# Reading a minibinder interface on a bacterial STAS domain protein

The target is a bacterial STAS domain-containing protein: MNPVAPIYAGQLQNGVIWIRIEGKGSFKNSTELKTYVSLAIKKGATNFVIDLENCPVMDSTFMGTLVGINRSLSNIEEGGIDVINANTRNQQLLTSLGIDKLLRLDLENKVYEEFRYEISKHIQNGHYLDHEEVDNYKNAIHSLEAHKELTKAEKSNVPRFKDVIIYLEQDLKNKTKS

The starting binder has 65 residues: MDFFAEIFDDDDDDEEFRLQFMFTLALLRILVPNEENYEFGREVFKELLDGSDEEFDKVVAKIKQ

Predicted structure:
């Protein structure tokens, strides 16, 4: 049984929001990520760095959450997500799902390179996000939305995640009946 | 036919494990049909579920049924 990985976040001097995933990116921690980023967007943030230095793996719900966040920024000029410090495994997961260019995966270690060394010294108001404990109904809604975002971002993902989406839709239908 | 509905019985009491397993399995179904990704799929399975090599082999066998 693995604990939920913490998420560390703050902002750089240039206003970019820096978010570091301290363990697995999964459906268990993608809710608080979405909540935090949604609030930051409402306060005017347009650019987010997802720092995967300490993230060994991501599940499909976490990756779909990133896609959904990025899509919510699509009407903001030059807004969006940059993914940095991804290990080979996470690079291959993103490319296999066809979302690497959308999420601006940094393969050359050039994005914000001046801040990467000793990043904790460059982050203002750095803090760990409060873990958002969500019930099974909210988990299913969140996960369903994330998988739909993967299919919207890349058409080859439609057949890939069809069964997940069907399962979650049926699961939600059962939870709302009495 | 709904692949996941046939795998999961409703008598389980750990929905978080069921969800994590389903999301991992969805990734494996993308990866393991390509022989070059077989060992990559094993790494993903191990990292997401703490699954053994024996458990991975059983899961892949079910994917290929």

The binder's second helix lies across target F27, D59 to M63, and R160 to L168. Its first helix meets target Y167, and its third runs past target V57, R89 and Q92. Every structure and binding outcome here is computed, not measured. Each variant is built on and compared with the template, meaning the best design so far.

## The central helix around target F27

With R18K+L19E, predicted binding weakens. Binder E19 still rests on target F27 and adds a hydrogen bond to target N139, while K18 loses a marginal contact with target Y167. Binder F4 also leaves the target. Putting a carboxylate against an aromatic face may cost more than the hydrogen bond returns.

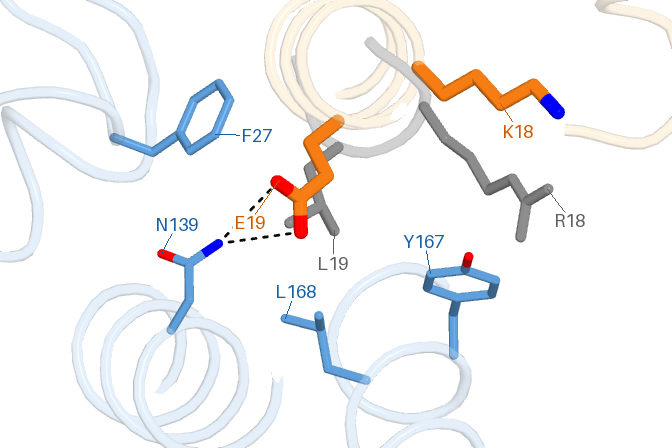
R18K+L19E near target F27, N139 and Y167, with old side chains gray, new ones orange and target residues blue. Dashes in these pictures mark polar contacts in a single prediction; a bond that most other predictions lack is treated as absent in the text.

If I had to sum up the prediction for L19Y+A26F in a word, it'd be worse, and by a lot. Binder Y19 reaches target N139, A140 and L168 and hydrogen bonds to target D171. Binder F26 extends from target F161 to D163 and V164. The added contacts don't explain the drop, though crowding is plausible.

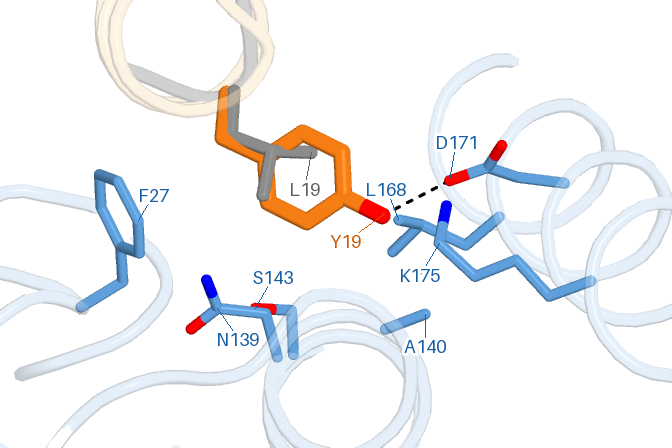
L19Y with target F27, N139, L168 and D171.

Basically, Q20W+A26I pushes predicted binding sharply downward. Binder W20 spreads over target K24 and S26 to K28 but gives up glutamine's hydrogen bond to target D59. Binder I26 adds target V164. Both variants that enlarge A26 fare badly, which suggests limited room, although neither tests it alone.

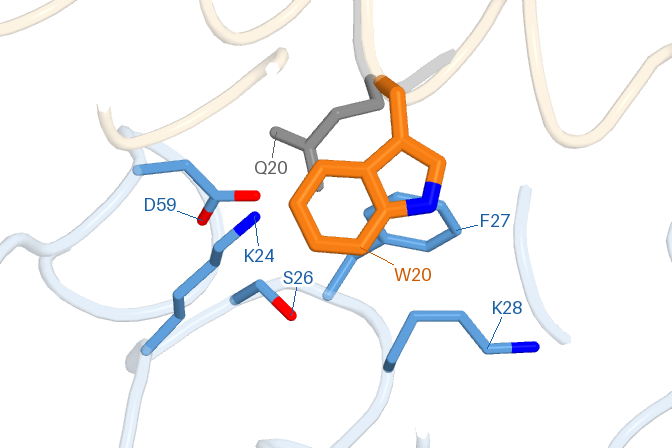
Q20W with target K24, F27, K28 and D59.

With Q20R+L48S, modelled binding weakens greatly. Binder R20 keeps target F27 but makes no steady bond to target D59, despite the opposite charge. Binder S48 loses leucine's packing on target V57 and D59 and its backbone hydrogen bond to target K24. Both substitutions loosen the hold around target D59, so either could be responsible.

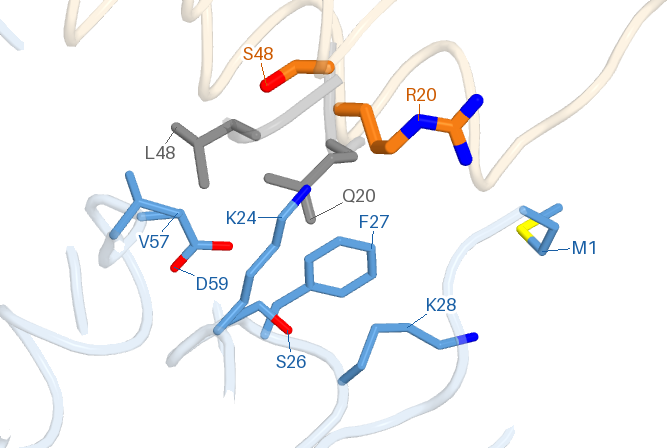
Q20R+L48S with target K24, F27, V57 and D59.

## The helix flanks and target R89

In a word, the prediction for L31A+E43F is worse, and substantially so. Binder F43 lies against target R89 but cannot form glutamate's salt bridge, and binder V44 and E47 stop packing on that arginine. Binder A31 loses leucine's light contact with target L93 and S96. I suspect target R89 prefers a polar partner here.

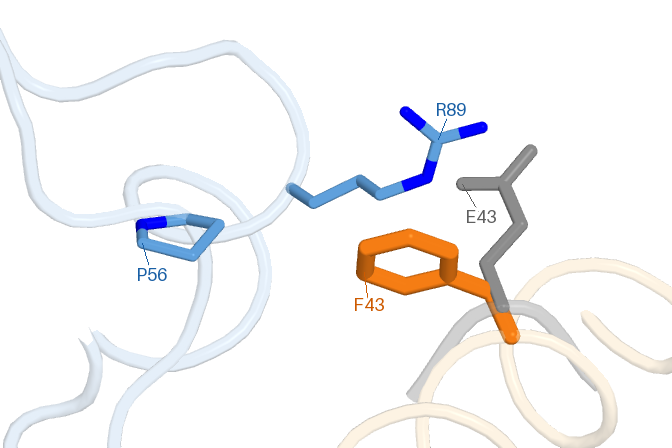
E43F beside target P56 and R89.

Basically, L27I+R29E+D50R sends predicted binding far downward, and the binder can no longer be placed reliably. In the template, L27 sits against target D59, S60, M63 and L97, R29 pairs with target D163, and D50 hydrogen bonds to target N2. Reversing the charge at 29 could cause repulsion, and branching at 27 could spoil the fit, but there is no dependable structure to check.

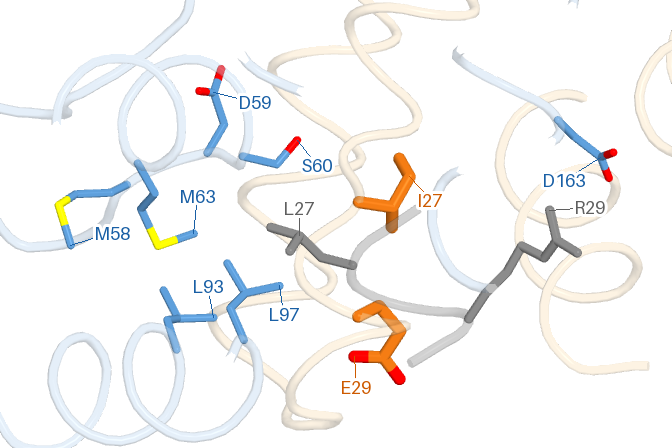
L27I+R29E with target D59, M63, L97 and D163.

With E15D+E16D+E43N, predicted binding holds steady. Binder D15 keeps the bonds to target N136 and K175 and avoids glutamate's close approach to the like-charged target D171. Binder D16 adds target K28 to its contact with F27. Binder N43 swaps the salt bridge to target R89 for a hydrogen bond, so a polar group may be enough there.

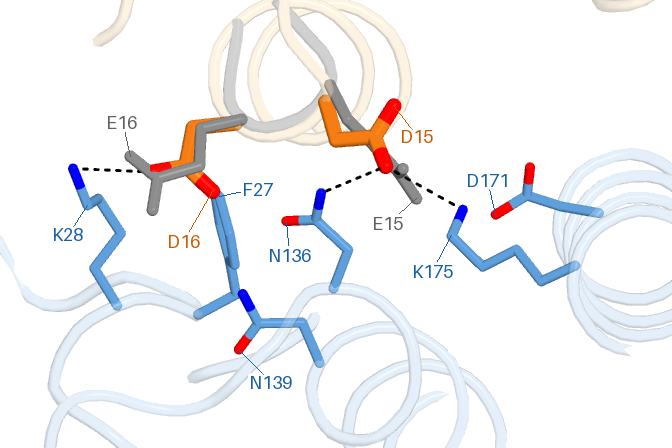
E15D+E16D with target F27, K28, N136 and K175.

If I had to sum up the computed result for F3T+N37S+V44D, it'd be much worse. None of the new residues holds a steady target contact. Binder N37's hydrogen bond to target Q92 goes, as does V44's packing on target R89, and binder F40 leaves target Q92 and L93. Aspartate may be too polar for position 44, even with an arginine nearby.

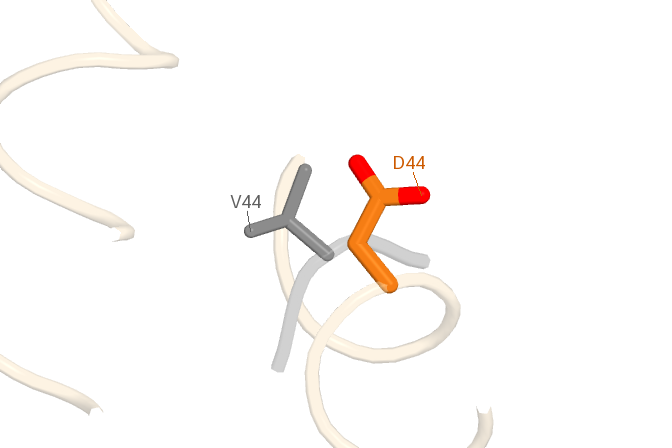
V44D, with the old binder laid onto the new pose and no target residue close enough to draw.

## The face from target R160 to Y167

Basically, D2S+F8V pushes predicted binding nowhere. Binder D2 only grazes target Y167 to begin with, and S2 makes no steady contact. The smaller V8 keeps just a trace of phenylalanine's packing on that tyrosine, so an aromatic ring at 8 looks dispensable.

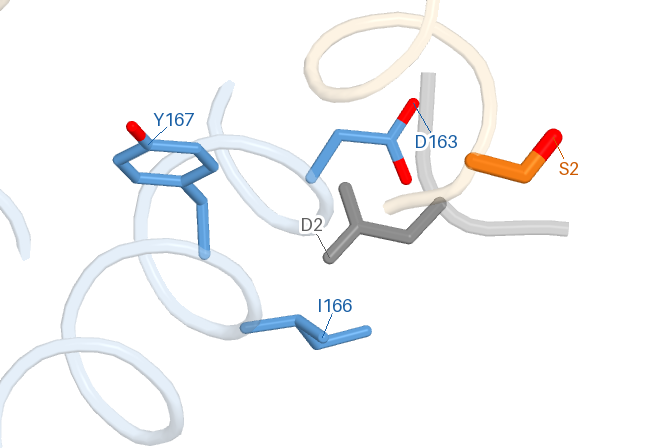
D2S near target D163, I166 and Y167.

With D2T+I30E, modelled binding stays about level. Binder T2 brushes target I166. Binder E30 loses target F161 but stays against target R160, where its negative charge may offset the lost hydrophobic contact, though no salt bridge appears.

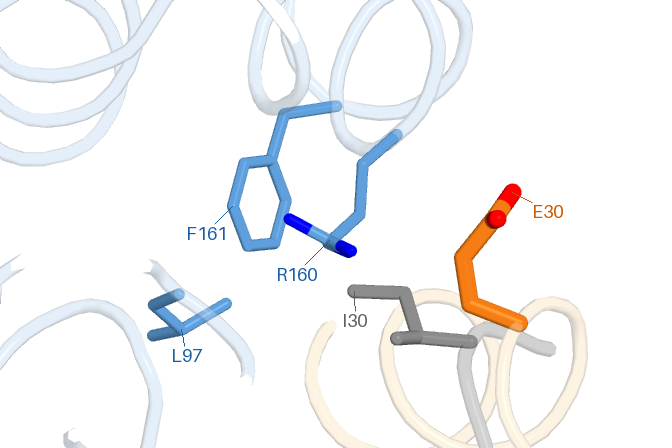
I30E with target L97, R160 and F161.

My word for the prediction on I30A+D50N would be worse. Binder A30 also keeps target R160 and loses F161, while N50 gives up the hydrogen bond to target N2. Since the glutamate variant tolerates losing target F161, that alone is a poor explanation. Alanine's short reach or the change at 50 may matter more.

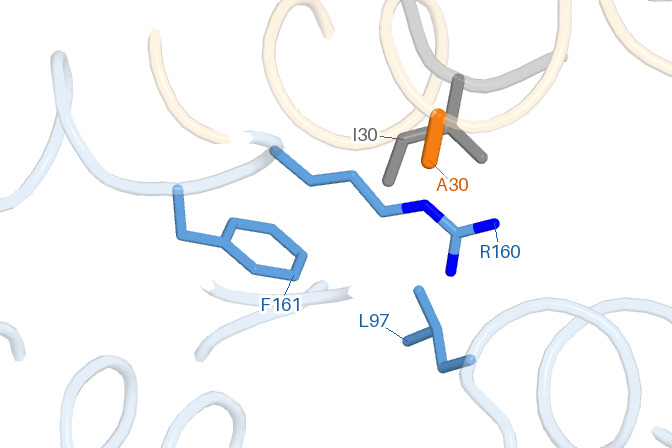
I30A with target L97, R160 and F161.

Basically, Q20I+M22Y+L27S drives predicted binding steeply downward, leaving no trustworthy arrangement of the complex. Isoleucine cannot make binder Q20's hydrogen bond to target D59. Tyrosine adds bulk where binder M22 fits against target V164, Y167 and L168, and serine removes the nonpolar surface binder L27 offers target M63 and L97. Any of these could contribute.

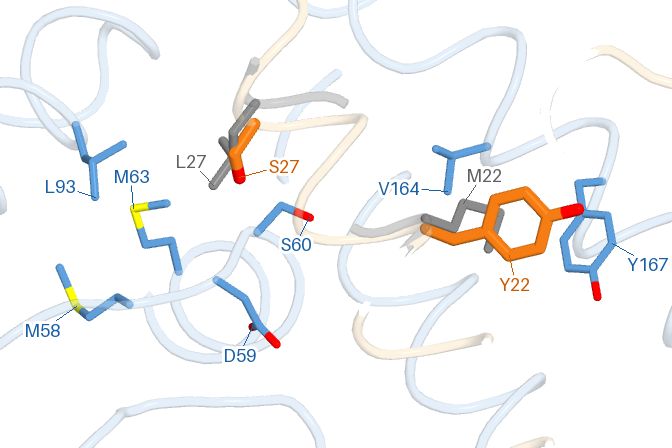
M22Y+L27S with target D59, M63, V164 and Y167.

## Around the rim of the interface

With E16D+L25V, predicted binding improves. Binder D16 again touches target K28 as well as F27, placing an acid near a lysine. Position 25 has no steady target contact as leucine or valine. E16D was also in an earlier neutral variant, so L25V may be acting through the binder's own packing, but the contacts don't settle it. Both substitutions enter the template.

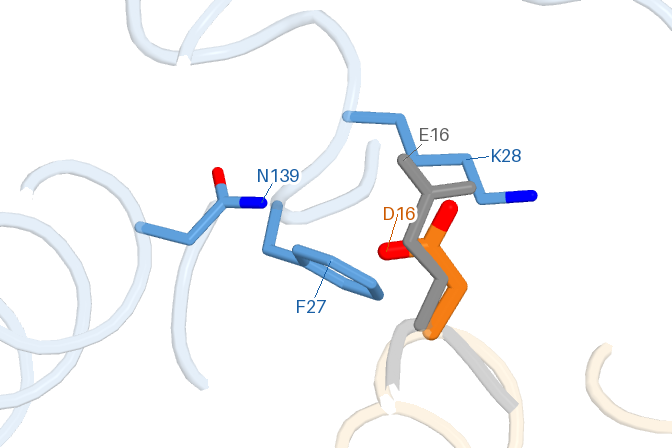
E16D with target F27, K28 and N139.

For F8L+F40L+E47D, my one-word summary of the prediction is better. Binder L8 keeps target Y167, and L40 keeps target R89 and Q92 while releasing L93. Binder D47 retains target V57 and the backbone hydrogen bond to target K24, and turns packing on target R89 into a salt bridge. Binder F23 also gains a backbone hydrogen bond to target S60. The shorter acid may meet the arginine more neatly, though the credit can't be divided. All three substitutions carry forward.

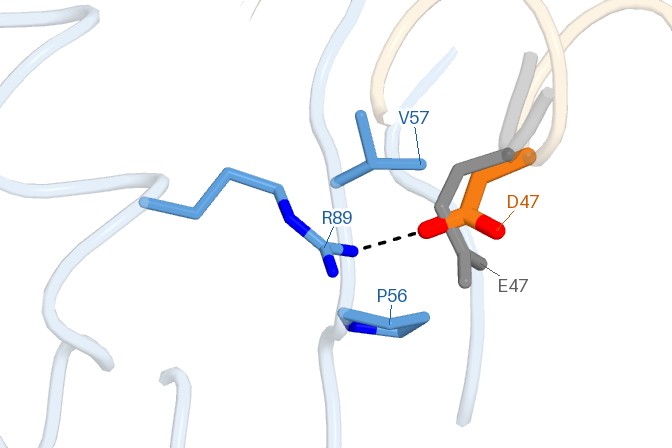
E47D with target P56, V57 and R89.

Basically, M1Q+D10E+A61E leaves predicted binding where it is. None of these binder positions contacts the target steadily, before or after. Binder F23 loses its contact with target D59 and its bond to S60 at no evident cost.

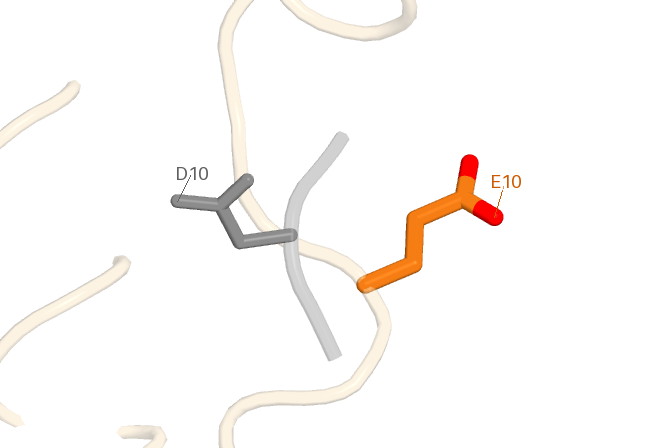
D10E, with the old binder laid onto the new pose and no target residue near enough to show.

With E15P+M22V+F45Y, computed binding holds steady. Binder P15 stays on target N136, shedding both the salt bridge to target K175 and the like-charge approach to D171, which may cancel out. Binder V22 keeps target V164 and Y167 but loses L168, which binder F23 picks up. Position 45 stays off the interface.

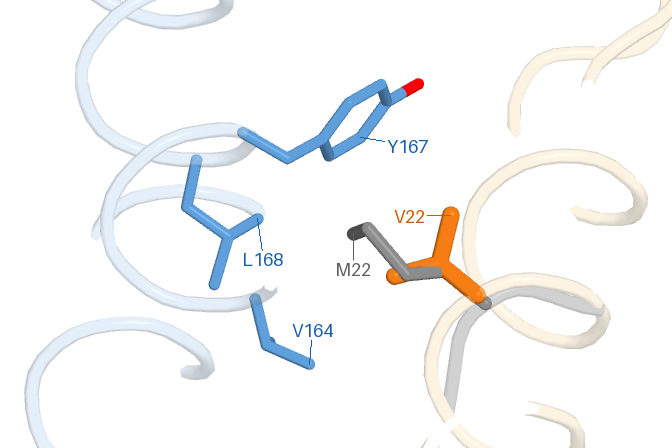
M22V with target V164, Y167 and L168.

## The whole interface

The best design carries F8L+E16D+L25V+F40L+E47D. It is predicted to bind far better than the start, with a confidently modelled interface: MDFFAEILDDDDDDEDFRLQFMFTVALLRILVPNEENYELGREVFKDLLDGSDEEFDKVVAKIKQ

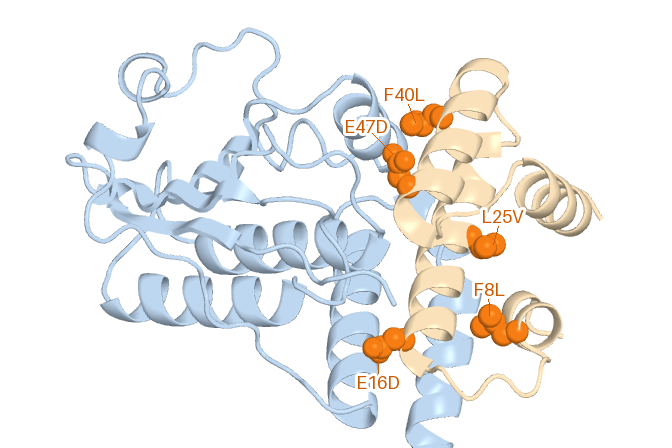
The final complex, with the target pale blue, the binder pale orange and side chains that differ from the start as orange spheres.

The predictions favor a central helix with closely fitted nonpolar side chains: binder L19 on target F27, F23 among target F27, T61, H147 and V164, a small A26 against target F161, and L27 on target M63 and L97. Binder 22 accepts methionine or valine. They also favor keeping binder Q20 bonded to target D59 and R29 paired with target D163. F23 is never substituted, and the other preferences come from combined changes, so all are inferences.

On the third helix, the predictions favor nonpolar residues at binder 40, 44 and 48, with aspartate at 47 and a polar residue at 43 facing target R89. Binder 16 suits aspartate near target K28, while 2, 8 and 15 look forgiving. Avoid extra bulk at 19 and 26, replacing Q20 or L27, reversing the charge at 29, an aromatic at 43, and small polar residues at 44 or 48.